# Fitting a nanobody to a DUF3047 protein from Saccharospirillum

The site on this DUF3047 domain-containing protein posed a problem of mixed chemistry. Aromatic and aliphatic side chains lay among charged and polar groups on its strands, loops and a helix, so a nanobody had to cover greasy surface without stranding groups that needed water or a hydrogen-bond partner. All structures and binding changes described here were predicted by computation, and none was observed experimentally.

Target sequence: MKLLTRQRVYIENERHCVTTQRMATRTCINTTLLLILAGLGSTNANTLPLDRIDNWRTHRFVGESTFSWRPEEQTLCMESNGTASARIWEADEPWRLTDTLSWQWQPTRVISEVDQRSREGDDFPGRVYVAVQHPIFFWRSRVLAYVHASDMAVNEHWPNPFTDQFHMWVVSTGDDMSWRSIERSIADDWETAFGDRPERFHAIGLMADSDNSGQSTRLCLRDLSVADTQ

Starting nanobody: EVQLVESGGGLVQAGGSLRLSCAASGFLSKYTSMLWYRQAPGKQRVVVASILFLFYPLYSNSVKGRFTISRDNAKNTVYLQMNSLKPEDTAVYYCARLKVAGGELITHWGQGTQVTVSS

Predicted starting complex, target first:
């Protein structure tokens, strides 16, 4: 008997515990009756709600890039046209830096003929950011960005040419339109980039930009999740 | 070099609102961290709001929920919307640009604008 199958159904059906029929002594308060949770000491993944991208906080750097959810493909597509903007999910309870970040993306229009390490070429069809924010020592706040680059090697990384608070890391490369699966140990990458291991990170951002080169980009993303791993 | 000029200060009654502007002359990167500080008479200059390259702004506890920092990169300008003003908010307000280079923090200051909140 598979209780996990029942748990998945109840979790996705969280608000449908209402009955329209009322017996003389029965009331519709049995919402917990439909939810069965087995305590497993296993890794849990929290998938971010890409289907609710319009509820993410918008940050505009230059104009506004387009973030479009495609229900039939269960994908989020990001486009820029000389623009730069991000959508940000701020955790109510920060994730552990030792959690694993994973997603898939498909570049369909990439940046060409610029040096993407330079100020003039700091444009990417997709960036997935993790952020550690220090409310008191705000100058110690830092961002690690995972990017798709056009003509660089996977695992090339550098401080952003505009600020050392921002570190760039290539996780996929090239111009073929295949889907790429990305899985990162945030703590290990963070320590390599910044030399420390804070306990938690507070936000994940999605960014698409081409404001420096004036080009157009497109990249689609799916299955963005954070998992507690060993 | 960047030069910062604040404006929009003035005298306002308690419970009122003001919007401060900080105009930058010269190059200001979209990734530049910008802050508002204030200095009351005889006191140290303290941060009240920041908009960093990070994805969300930060506020001191004394202004959270009342003040909003924003930026307009097309106008090279940072704003501080101040609502529900209190006499304790009376201070010279400074805009600042934060740059971290080579592990060092560099702060560039504006000239300041006076805000006075009468009871």

Numbering ran sequentially along each chain, without an antibody scheme. Each candidate carried replacements in the binding loops (CDRs) of the incumbent, the best nanobody so far, and these were kept only if it became the new incumbent.

## Tyrosine in place of Leu54, isoleucine in place of Leu105

The predicted effect was neutral. In CDR2, tyrosine kept leucine's contact with target Val143 and added a backbone hydrogen bond to target Tyr129, while CDR3 position 105 still met target Trp139. The pose shifted, and lost packing by binder Tyr31 may have offset any gain.

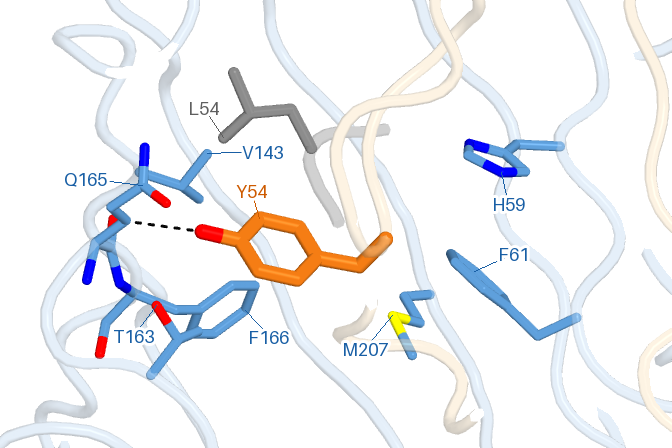
Tyrosine in place of Leu54 near target Val143 and Phe166, with the old side chain gray, the new orange and target residues blue. Throughout, dashed lines are the polar contacts of just the one model drawn; the text counts only contacts that most of the models share.

## Tyrosine in place of Leu35

This CDR1 replacement was expected to hurt. Both side chains lay against the target's helical Phe138, but the nanobody moved, and its Tyr31, Tyr56 and Val100 lost contacts. The larger ring probably fitted less easily.

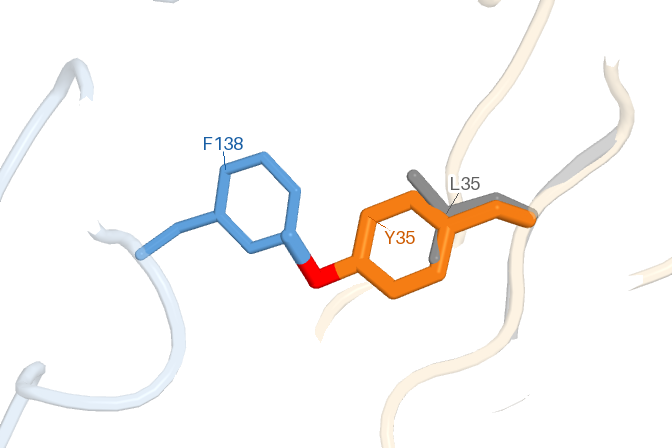
Tyrosine in place of Leu35 beside target Phe138.

## Phenylalanine in place of Lys30, isoleucine in place of Phe55

The pair had a negative predicted effect. Lys30 in CDR1 had formed a salt bridge with target Asp211, and Phe55 in CDR2 had covered target Ala131 and Val143. No reliable pose emerged to show which change mattered.

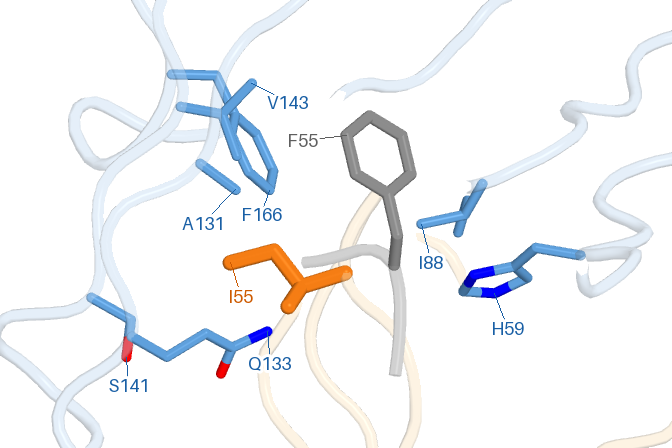
Isoleucine in place of Phe55, with target Ala131 and Val143.

## Leucine in place of Ala101

Expected to help, this candidate became the incumbent. Alanine in CDR3 had only grazed target Asp164, whereas leucine rested against target Thr163, to which binder Val100 gained a backbone hydrogen bond. The longer side chain apparently settled one loop against the other.

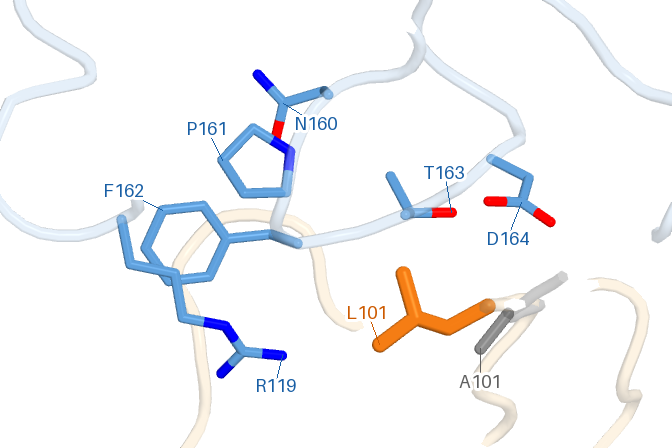
Leucine in place of Ala101 near target Thr163 and Asp164.

## Arginine in place of Lys30, glycine in place of Leu98

The predicted effect was strongly negative. Arginine preserved the charge that had paired with target Asp211, while glycine removed a side chain from target Phe138 and may have loosened CDR3. The pose was too uncertain to establish a cause.

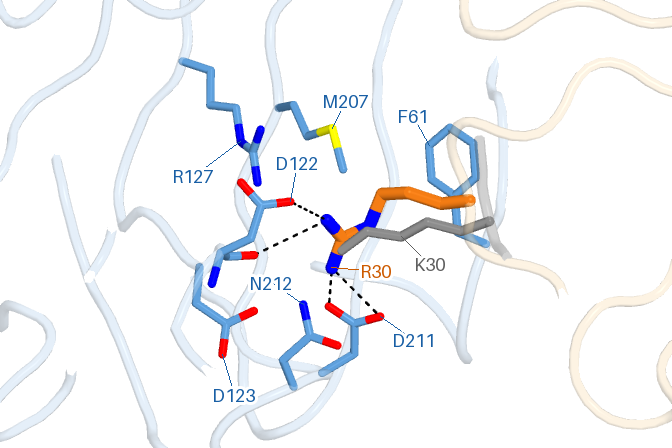
Arginine in place of Lys30, with target Phe61, Arg127 and Asp211.

## Histidine in place of Lys30, tyrosine in place of Phe55, arginine in place of Tyr56, valine in place of His108

Together these were expected to hurt. His30 exchanged the salt bridge to target Asp211 for a hydrogen bond, Arg56 paired with target Glu90, and position 108 remained unengaged. In the shifted pose, Tyr55 left target Ala131 and Val143, perhaps because its hydroxyl suited that nonpolar patch poorly.

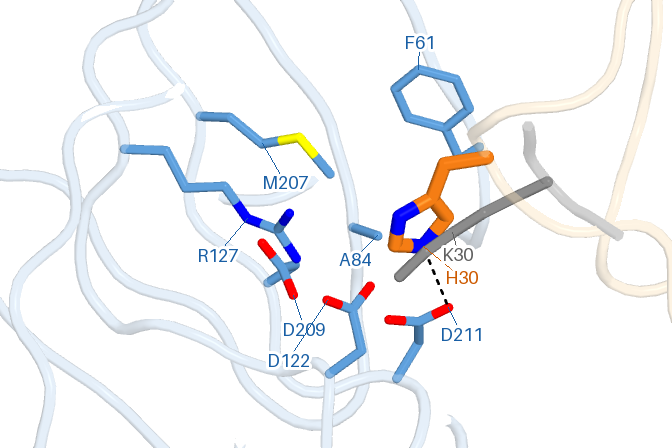
Histidine in place of Lys30 among target Phe61, Met207 and Asp211.

## Threonine in place of Val100

The prediction for this CDR3 replacement was negative. Threonine, shaped like valine but more polar, still touched target Gln165 and hydrogen-bonded to target Thr163. However, the main-chain bond to target Asp164 disappeared, suggesting poorer pairing between the loops.

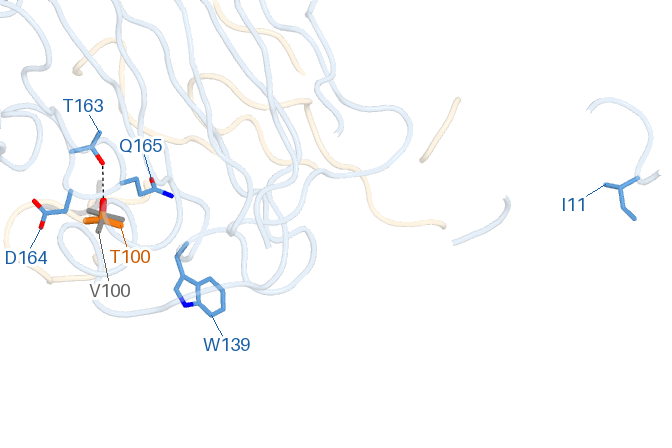
Threonine in place of Val100 beside target Thr163, Asp164 and Gln165.

## Glutamine in place of Ile106

Predicted binding was essentially unchanged. Neither side chain at this CDR3 position held steadily to the target, which probably explained the tolerance.

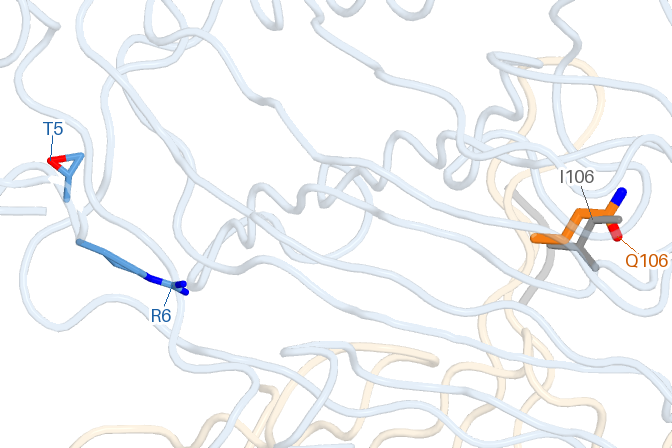
Glutamine in place of Ile106, with target Thr5 and Arg6.

## Arginine in place of Lys30, aspartate in place of Leu58

This candidate was expected to hurt binding. Arg30 extended lysine's salt bridging to target Asp122, Asp123 and Asp209, but remained near the target's positive Arg127. Asp58 in CDR2 gave up most of leucine's packing against target Gln133 and Pro135, and the pose shifted. The added ion pairs seemingly could not repay those losses.

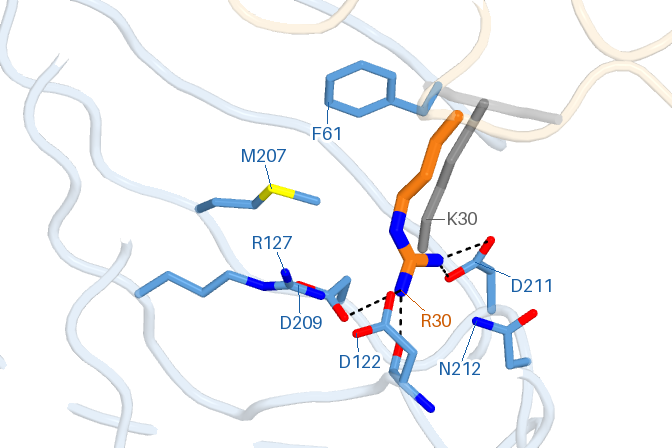
Arginine in place of Lys30 among target Asp122, Arg127, Asp209 and Asp211.

## Serine in place of Phe55, leucine in place of Ile106

A large negative effect was predicted. Phe55 had spanned target residues 131–133 and 141–143, whereas serine, in a shifted pose, merely brushed target His59. With position 106 still unengaged, the missing ring was the likelier cause.

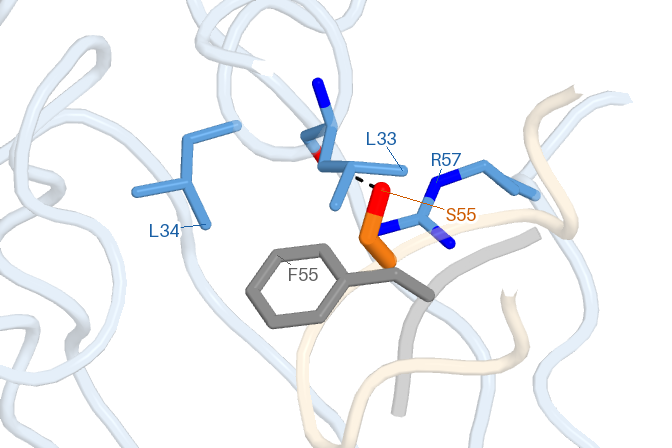
Serine in place of Phe55, with target Leu33, Leu34 and Arg57.

## Isoleucine in place of Ser29, leucine in place of Phe55

These replacements were expected to hurt badly. Ser29 in CDR1 had touched target Phe162, and the candidate could not be placed reliably. Isoleucine may have crowded that contact, or leucine may have lacked the breadth of the aromatic ring.

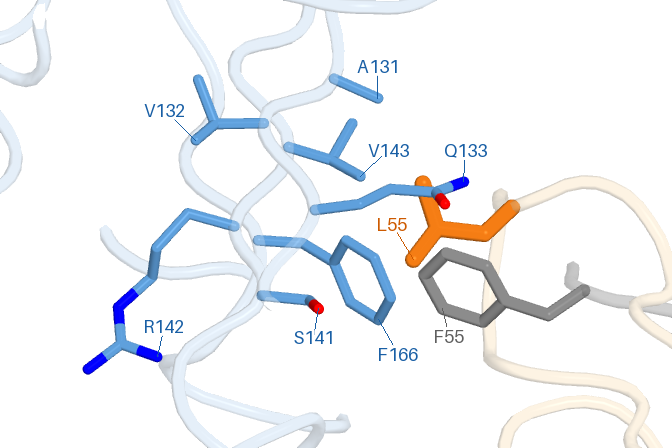
Leucine in place of Phe55, with target Ala131, Gln133 and Val143.

## Threonine in place of Ser33, tryptophan in place of Gly103

The predicted effect was markedly negative. Position 33 in CDR1 stayed in glancing contact. Trp103 reached target Arg140, but the pose shifted and the backbone bonds from binder positions 100 and 103 to target Asp164 were lost. Glycine had plausibly allowed CDR3 its close approach.

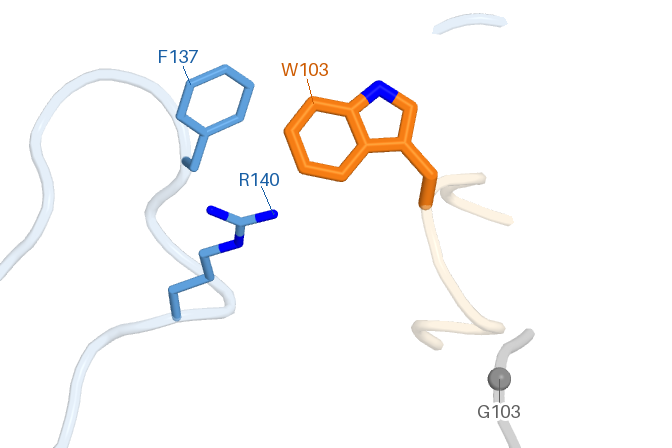
Tryptophan in place of Gly103 near target Phe137 and Arg140.

## Lysine in place of Leu54, isoleucine in place of Leu58

The pair was expected to hurt. The nanobody adopted a different pose, with Lys54 leaving target Tyr129 and Val143 for salt bridges to target Asp122, Asp209 and Asp211. Position 58 moved from target Gln133 and Pro135 to Phe138. The new charge may have drawn CDR2 from its hydrophobic seat.

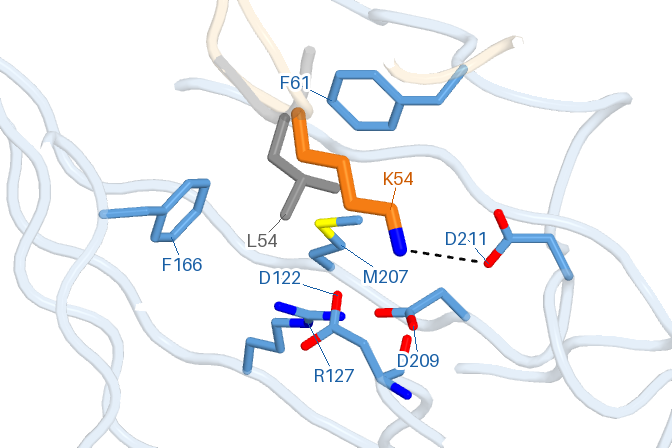
Lysine in place of Leu54 near target Asp122, Asp209 and Asp211.

## Asparagine in place of Ser33 and of Leu105

The predicted effect was positive, and both replacements entered the incumbent. Asn33 hydrogen-bonded to target Gln165, which serine had scarcely reached, while Asn105 retained leucine's contact with target Trp139. The new bond offered a plausible explanation, though neither replacement was tested alone.

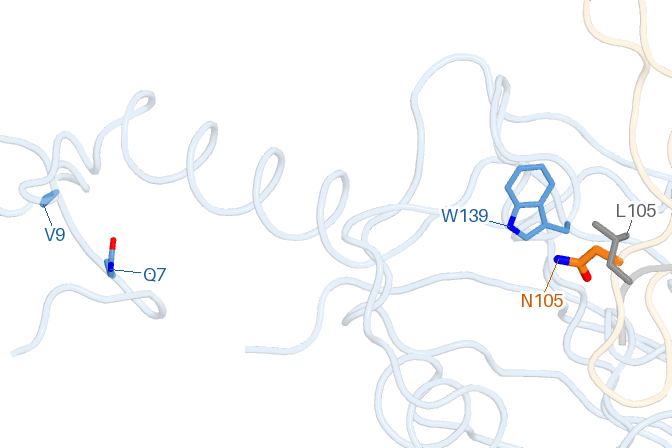
Asparagine in place of Leu105 beside target Trp139.

## Glutamine in place of Lys30 and of Arg97, serine in place of Leu98, valine in place of Lys99

This combination was expected to help and became the incumbent. Gln30 gave up the salt bridge to target Asp211, kept target Phe61, and gained packing against target Met207 and a hydrogen bond to target Tyr129. In CDR3, Gln97 stayed unengaged, Ser98 kept target Phe138 but lost Trp139, and Val99 skimmed target Phe162.

As the pose shifted, binder Phe27 also reached target Phe61. A neutral amide may have suited this region of mixed charge, being cheaper to bury than lysine, but the credit belonged to the whole set.

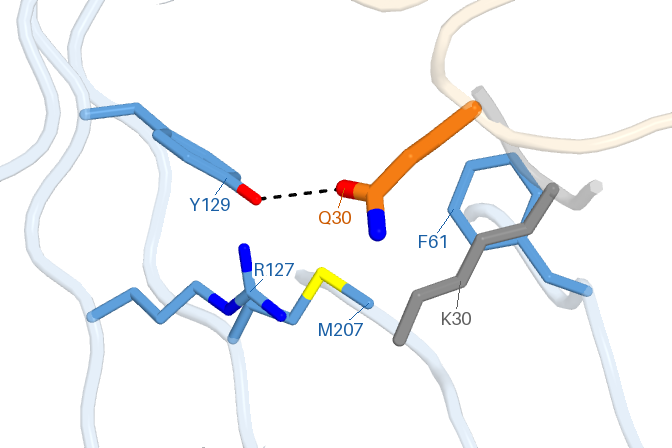
Glutamine in place of Lys30 among target Phe61, Tyr129 and Met207.

## Arginine in place of Gln30 and of Tyr56, tyrosine in place of Leu35, leucine in place of Asn105

The prediction was strongly negative. Arg30 traded the bond to target Tyr129 for salt bridges with the target's aspartates, and Arg56 left target His202 for Glu90. Each also lay near a like charge, target Arg127 and Arg57 respectively, possibly offsetting the attraction. Tyr35 and Leu105 still met the target helix, but the shifted pose parted binder Phe27 from target Phe61.

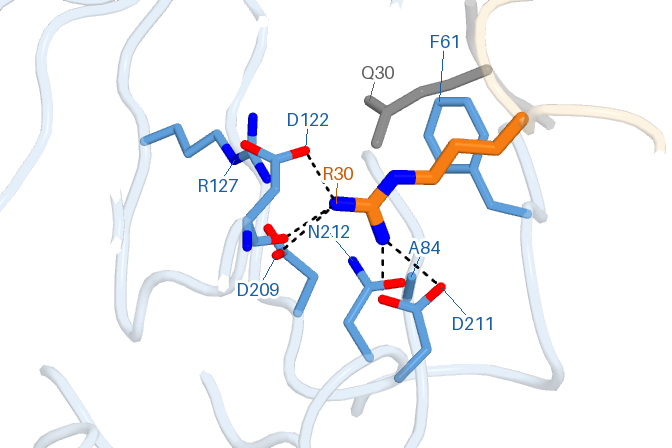
Arginine in place of Gln30 near target Asp122, Arg127 and Asp211.

## Histidine in place of Tyr31, leucine in place of Phe53, valine in place of Phe55, aspartate in place of Glu104

These were expected to hurt greatly. His31 still bonded to target Asp122 and gained Tyr129, but lost tyrosine's bonds to target Arg127 and Asn160. Leu53 no longer reached target Ala86 or Ile88, Val55 retained only target Ser141, and position 104 remained unengaged. Shrinking several aromatic side chains together probably left the site underfilled.

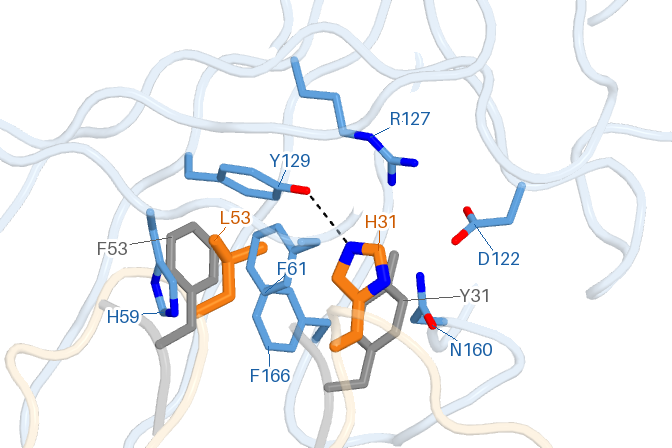
Histidine in place of Tyr31 and leucine in place of Phe53 near target Phe61, Asp122 and Tyr129.

## The resulting nanobody and the preferences of the site

The best design combined Gln30, Asn33, Gln97, Ser98, Val99, Leu101 and Asn105. Its predicted binding was far better than that of the start, and its interface was modelled with confidence.

Final nanobody: EVQLVESGGGLVQAGGSLRLSCAASGFLSQYTNMLWYRQAPGKQRVVVASILFLFYPLYSNSVKGRFTISRDNAKNTVYLQMNSLKPEDTAVYYCAQSVVLGGENITHWGQGTQVTVSS

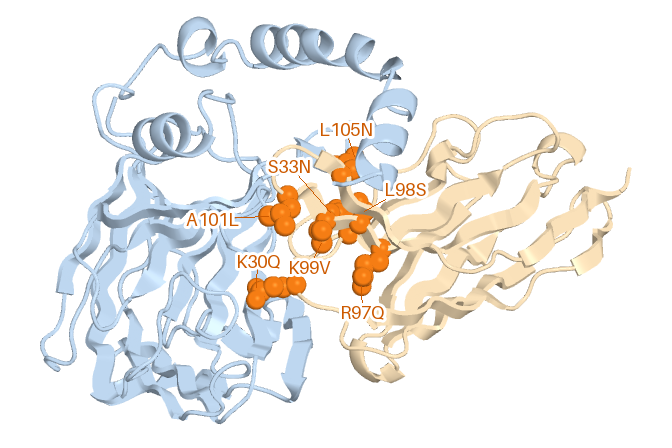
The final complex, with the target pale blue, the binder pale orange and side chains that differ from the start as orange spheres.

The predictions favored a hydrophobic CDR2, with Phe53, Leu54 and Phe55 across the target's strands, flanked by Tyr56 and Leu58. In CDR1 they favored neutral hydrogen-bonding side chains at 30, 31 and 33, with Phe27 against target Phe61 and Leu35 against target Phe138. In CDR3, aliphatic Val100 and Leu101 followed by glycines suited backbone bonding to target Thr163 and Asp164.

The predictions disfavored extra bulk at 35 and a hydroxyl at 100. Every candidate that replaced Phe55, enlarged Gly103, put arginine at 30 or added charge to CDR2 also fared worse, although those replacements always came with others. Overall, the modelled site favored close packing and neutral hydrogen bonds over additional salt bridges.